User: What surface does this minibinder cover on its target, an IS200/IS605 family transposase from Balneolaceae?

Target: MNKFLEFKAMGSFVITHVHTVFGTKSREALIQPRFENHLYKYISGIGKRKGIPIIKTGGMSDHIHILLLQPGKMPLCDIMQVIKGNTSKWINDNYYPDRRFRWQGGYGAFAVSMSQIEVVKRYIHNQKEHHKHYDFDSEYHNLLVKHKANIAVKHK

Starting binder: MSEKKRKLTLEERFNPETGQIEVNITYDSDTVTEKALIVYDDEEDLPFYLEIVLDFFEVLAEQ

Here is the predicted structure of the unmutated complex.
Amino acid sequence: MNKFLEFKAMGSFVITHVHTVFGTKSREALIQPRFENHLYKYISGIGKRKGIPIIKTGGMSDHIHILLLQPGKMPLCDIMQVIKGNTSKWINDNYYPDRRFRWQGGYGAFAVSMSQIEVVKRYIHNQKEHHKHYDFDSEYHNLLVKHKANIAVKHK
Amino acid sequence: MSEKKRKLTLEERFNPETGQIEVNITYDSDTVTEKALIVYDDEEDLPFYLEIVLDFFEVLAEQ
Repeated sequence: MNKFLEFKAMGSFVITHVHTVFGTKSREALIQPRFENHLYKYISGIGKRKGIPIIKTGGMSDHIHILLLQPGKMPLCDIMQVIKGNTSKWINDNYYPDRRFRWQGGYGAFAVSMSQIEVVKRYIHNQKEHHKHYDFDSEYHNLLVKHKANIAVKHK
Repeated sequence: MSEKKRKLTLEERFNPETGQIEVNITYDSDTVTEKALIVYDDEEDLPFYLEIVLDFFEVLAEQ
């Protein structure tokens, strides 16, 4: 059964553009304007140190989007853990002495073709003008999971 | 003559190594095929990522 998004379809030369997104725990509006741009610069710094080019970063008070180049030998989950782990520590160390800042445990990701790069950069740049917030209730979530899920049983 | 036709396919898998659920999403329209991945471990988080995925797919489909 096919159960995975396949990023290696772009060949074996090891570089793929990826648009990633992750939100704050419980969607708390904790990414404040006063440090938002410093956070984006810090993310670029993580990318430079880890060999993960950061093309564009943007977002809202409750989530961020990053367009990055995934190195072929670094799994996306490791990239997300490095960025999320370092940024949560940095935000708490500098702006939340009570350590209240946390990311959600997951993320979203989209493979980006070369022809889509400018559309994605514009989408990320204009996040503040996207004021769509949907309050999903448990009913919608349950219906979507129930009707669309193929759930793998534990595999060894 | 046809209007826009769109198909969204979601395939979930539990990853025992991470303890997280992986959702592979394929969006097919008359003009594009797009793919997304959602990773989550708390059902409370899923609606947010679905909203973002759908919003972004609509942006791509309008190109």

Expert: It covers a sheet and the helices and loops around it. The binder's third strand pairs with the target's backbone at Y107 and A109, while its helix lies across the target's V21, F110 and Y123. All structures and effects on binding here are computed rather than measured, and may be mistaken.

User: What do M1→L and V59→Y do to the binder?

Expert: They are expected to help, and this variant becomes the running best. The terminal residue makes no lasting contact in either form. On the helix, V59 touches the target's Y123, and tyrosine also reaches V119. The larger ring plausibly covers more nonpolar surface, though neither mutation is tested alone.

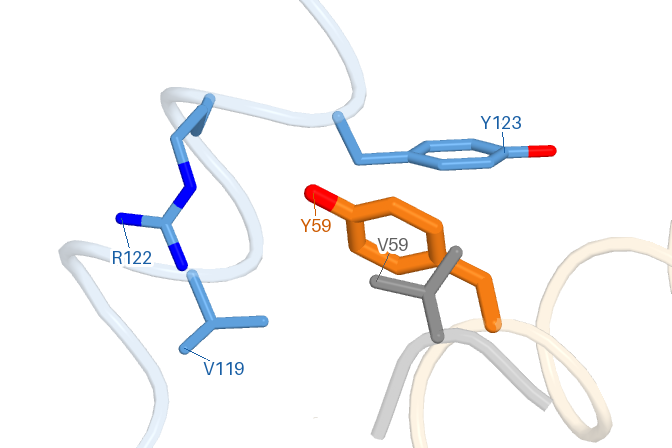
V59→Y beside the target's V119, R122 and Y123, with the old side chain gray, the new one orange and target residues blue. Only one of the repeated predictions is pictured each time, with dashes for its possible hydrogen bonds; some don't hold up in repeat predictions, and the text doesn't count them.

User: How about R6→K in a loop and L46→Y on the helix?

Expert: The pair is predicted to be neutral, so the running best stays. Lysine drops R6's hydrogen bond to the target's Y140, while position 46 stays off the target. The binder's L54 picks up the target's L144, which may compensate.

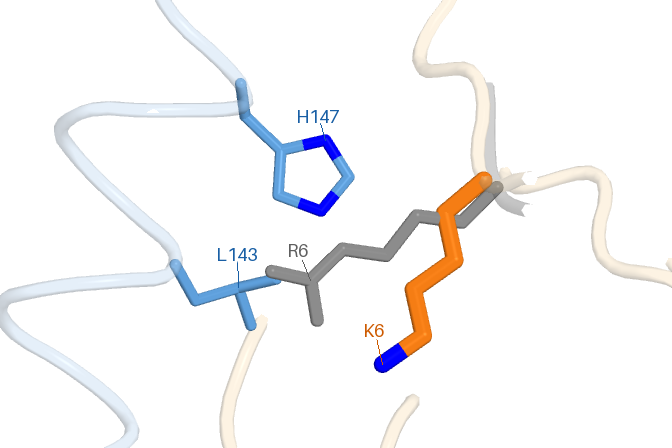
R6→K near the target's L143 and H147, with the old binder overlaid on the new pose.

User: And L37→T with V39→K, on the third strand?

Expert: This is expected to hurt badly and is dropped. Both backbone pairings survive, and lysine even adds a hydrogen bond to the target's Y107, although the binder's Y49 loses the target's G106. Replacing nonpolar side chains with polar ones may weaken the packing around the paired strands.

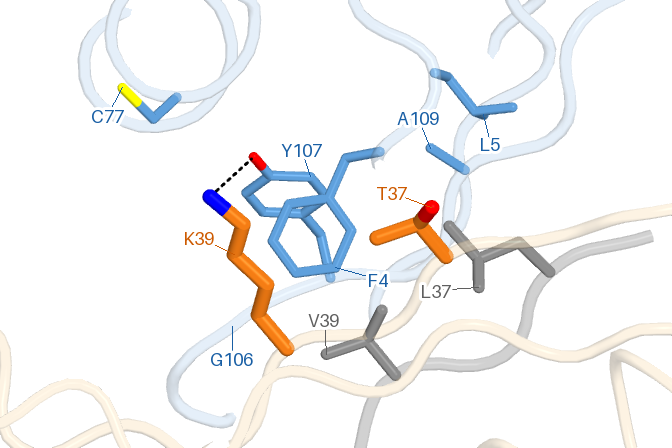
V39→K and L37→T with the target's L5, Y107 and A109.

User: What about L8→I and L10→I, on the first strand?

Expert: The prediction is that they are deleterious, so both leucines stay. Position 10 keeps touching the target's H147, and position 8 gains L143. These contacts don't explain the setback.

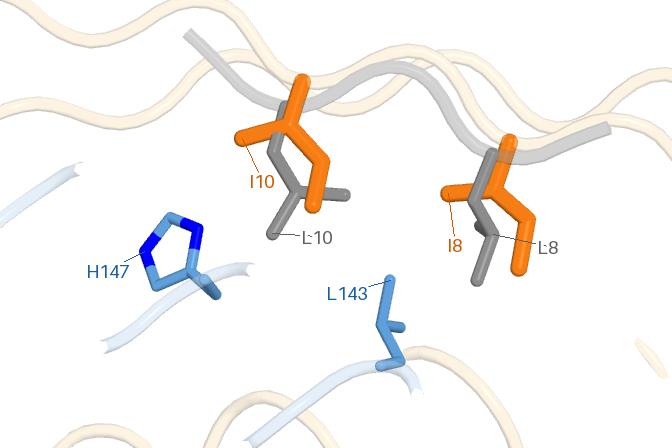
L10→I and L8→I beside the target's L143 and H147.

User: What happens with D45→N and E62→D on the helix?

Expert: They are expected to hurt and are not kept. The binder's D45 forms a salt bridge with the target's K25, which uncharged asparagine trades for hydrogen bonds to Q104 and G105. Position 62 has no stable contact either way, so the lost charge pair is a plausible cause.

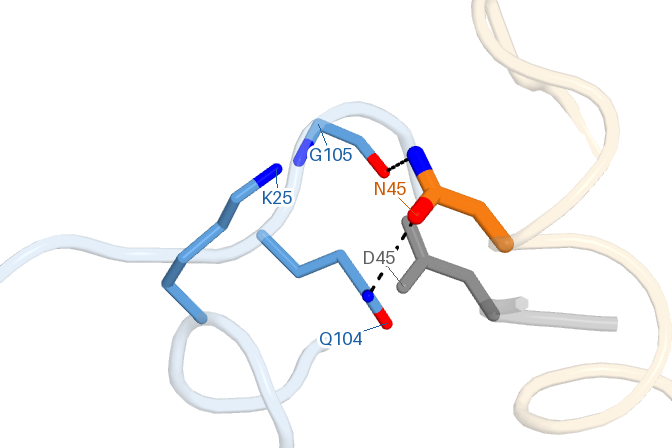
D45→N with the target's K25, Q104 and G105.

User: Does enlarging the helix's rings with F48→Y and Y49→W change things?

Expert: This variant is predicted to be deleterious and is set aside. F48 rests against the target's G23, R27 and H63, but tyrosine retains only R27. At 49, tryptophan adds the target's G108 but loses the hydrogen bonds to G23, Q104 and G106. The bulkier pair may fit these loops poorly.

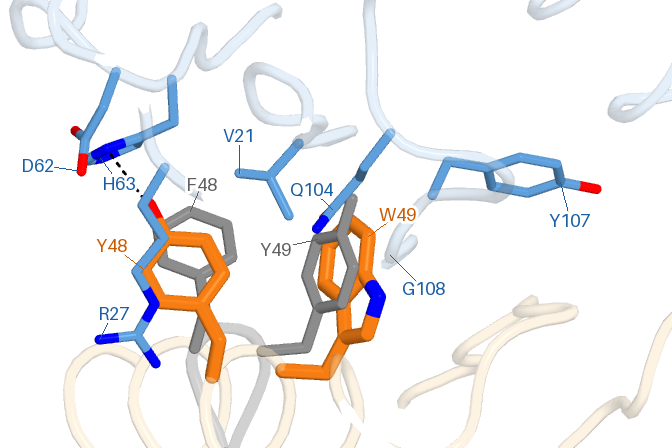
Y49→W and F48→Y among the target's V21, R27, H63, Q104 and Y107.

User: Farther along the helix, what of F57→N and Y59→W?

Expert: No real change is expected, and the running best stands. Asparagine only grazes the target's F110, where phenylalanine packs against it. Tryptophan lies against the target's R122 and Y123 and hydrogen-bonds to V119's backbone. A loss and a gain may cancel.

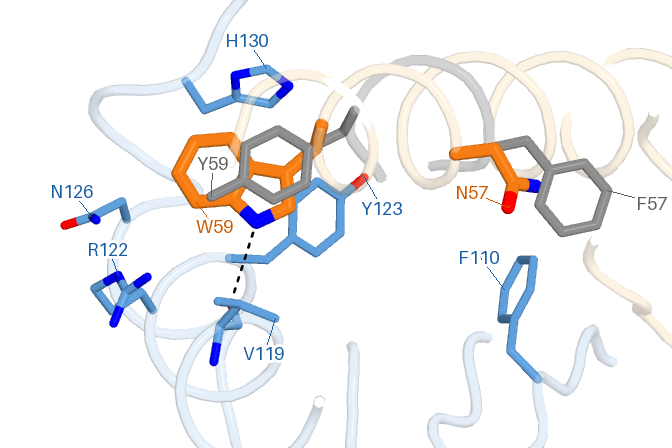
Y59→W and F57→N with the target's F110, V119, R122 and Y123.

User: And E43→W with L54→W, also on the helix?

Expert: These are predicted to be neutral and are not carried forward. Position 43 exchanges a salt bridge with the target's K148 for packing against it, and position 54 still touches the target's Y140. The added bulk seems to buy little.

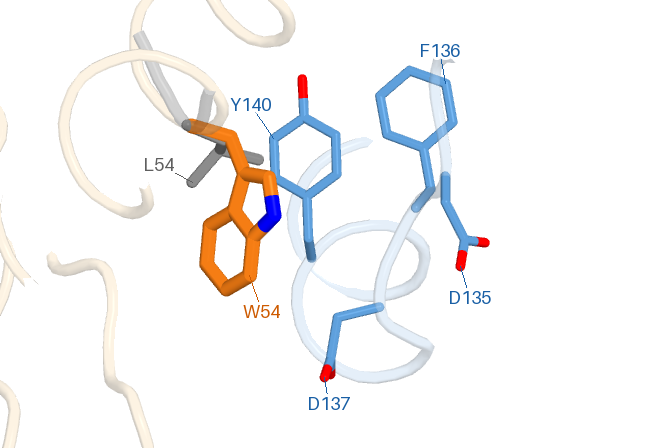
L54→W near the target's F136 and Y140.

User: How do L37→R and L46→M fare?

Expert: They are expected to hurt, so the running best holds. Position 46 still has no steady partner, and arginine keeps the backbone pairing with the target's A109. The binder's Y49 loses its hydrogen bond to the target's Q104, but the contacts offer no clear cause.

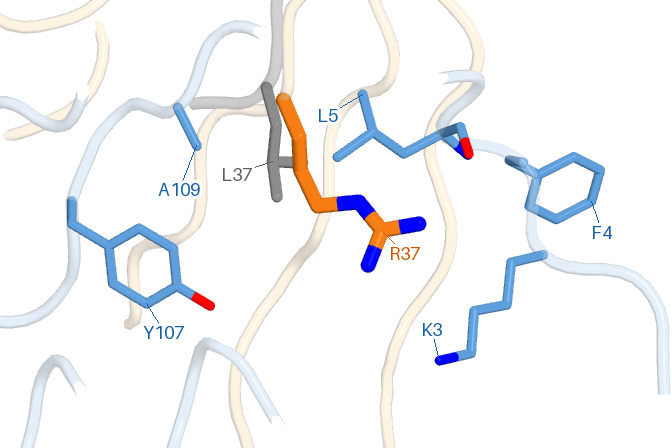
L37→R near the target's F4, L5 and A109.

User: What about Y49→L, with Q63→H at the binder's tip?

Expert: Together they are predicted to be neutral and are not adopted. Leucine keeps the target's Q104, G106 and Y107 but gives up V21, F22 and all of tyrosine's hydrogen bonds. The binder's D45 gains hydrogen bonds to the target's Q104 and G105, perhaps making up for that. Histidine only brushes the target's V119, which glutamine packs against.

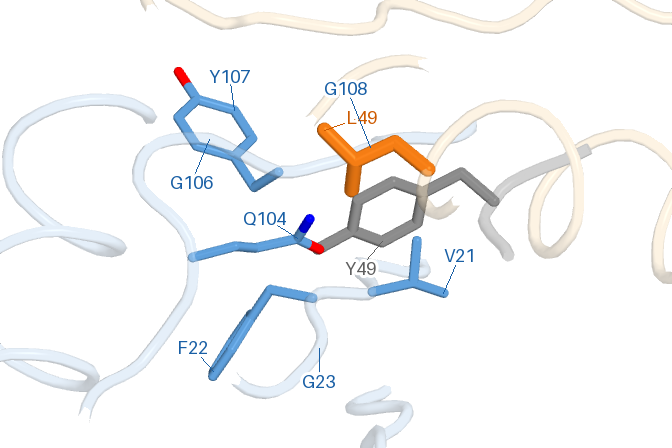
Y49→L among the target's V21, F22, Q104, G106 and Y107.

User: And Y49→L with F56→V on the helix?

Expert: This pairing is predicted to be beneficial and becomes the running best. L49 again sits against the target's Q104, G106 and Y107, and the binder's D45 again engages Q104 and G105. Valine at 56 loses the target's V120 but keeps H19, F110 and Y123. Smaller side chains may let the helix settle better. The contrast with the previous variant hints at V56, but Q63→H could have masked a gain from L49.

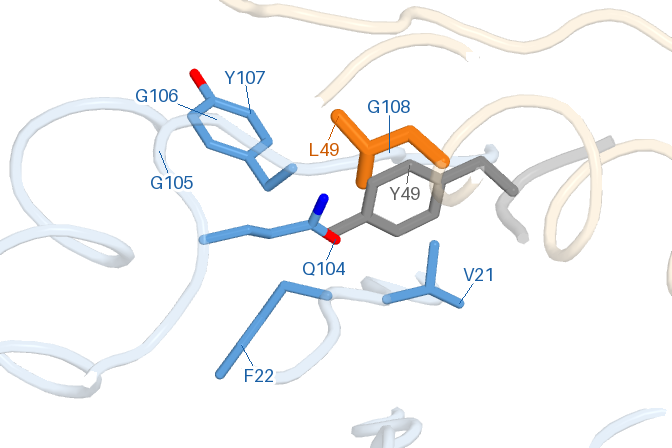
Y49→L with the target's Q104, G105, G106 and Y107.

User: What do V53→K and Q63→L do?

Expert: They are predicted to be strongly deleterious and are discarded. V53, mid-helix, packs against the target's F110, whereas lysine reaches G108 and A109 and hydrogen-bonds to H19. Burying a charge there probably costs more than those bonds repay. L63 keeps the target's V119 but loses a hydrogen bond to R122, which may contribute.

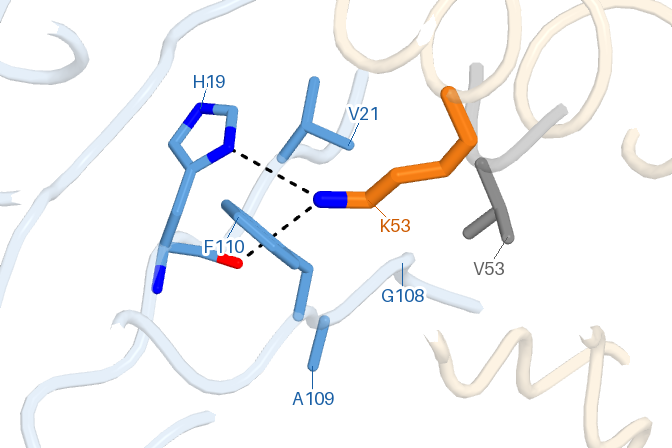
V53→K beside the target's H19, G108, A109 and F110.

User: How about L37→M and L54→E?

Expert: Both are left behind, as the pair is expected to hurt. Methionine preserves the strand pairing with the target's A109, but glutamate loses leucine's contact with the target's L144, and the binder shifts position. A charge likely suits that nonpolar neighbor poorly, though position 37 could share the blame.

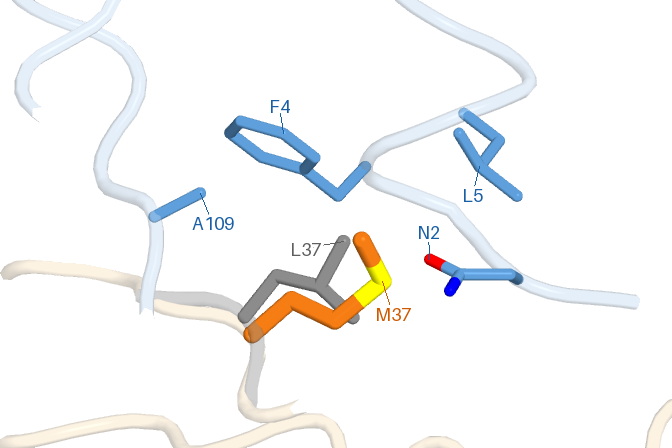
L37→M near the target's F4, L5 and A109.

User: And I38→L on the third strand, with V56→L?

Expert: A deleterious effect is predicted, so the running best remains. Position 38 only skims the target's Y107 and G108 in either form. L56 keeps the target's H19, F110 and Y123 and adds a backbone hydrogen bond with Y123, yet the binder's D42 and D45 lose their salt bridges to the target's K25. The larger residue may nudge the helix.

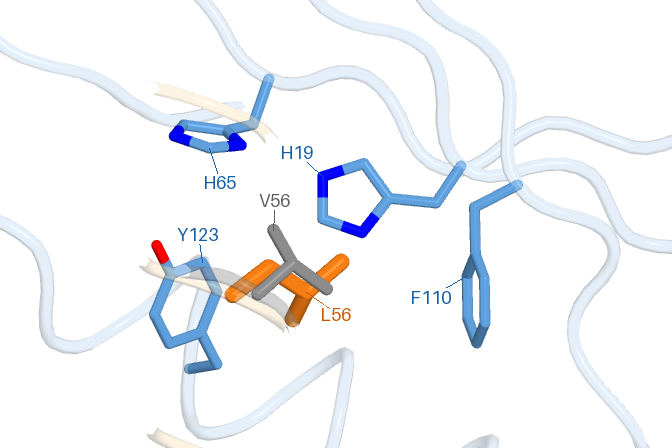
V56→L among the target's H19, H65, F110 and Y123.

User: What about L8→I and E12→F on the first strand?

Expert: They are expected to make little difference and are not kept. Position 8 lets go of the target's H147. Phenylalanine packs on the target's I151, which glutamate only grazes, but the binder's L10 loses that same partner, suggesting an even trade.

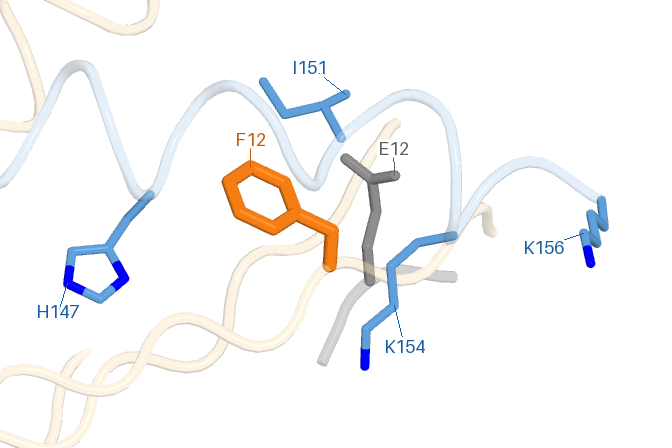
E12→F near the target's H147, I151 and K154.

User: And L8→I with S2→G, in the terminal loop?

Expert: This is predicted to be neutral, leaving the running best in place. Position 2 stays clear of the target, and position 8 moves from the target's H147 to L143. Isoleucine thus appears tolerable at 8, which casts suspicion on L10→I in the earlier pairing.

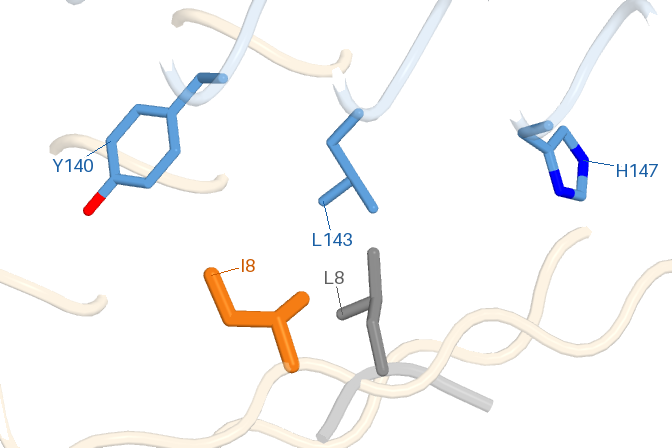
L8→I beside the target's Y140, L143 and H147.

User: Which design comes out best, and what does this target want?

Expert: The best carries M1→L, Y49→L, F56→V and V59→Y. It is predicted to bind better than the start, with a confidently modelled interface.

Final binder: LSEKKRKLTLEERFNPETGQIEVNITYDSDTVTEKALIVYDDEEDLPFLLEIVLDVFEYLAEQ

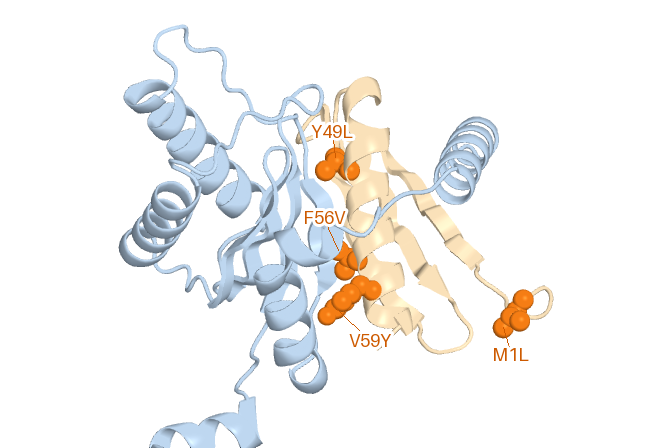
The final complex, with the target pale blue, the binder pale orange and side chains that differ from the start as orange spheres.

The predictions favor a strand paired with the target's Y107 and A109, keeping L37 and V39, beside a helix with a largely nonpolar face. On that helix they favor an acid at 45 for the target's K25, phenylalanine at 48 by R27 and H63, and leucine at 49 against Q104, G106 and Y107. Farther along, they favor valines at 53 and 56 over the target's F110, a nonpolar residue at 54 near Y140 and L144, and an aromatic ring at 59 against V119 and Y123.

They disfavor charges at binder positions 37, 39, 53 and 54, losing the charge at 45, and enlarging 48 and 49 together. Because the mutations come in pairs, each preference is an inference, but added hydrogen bonds alone are a poor guide to predicted binding here.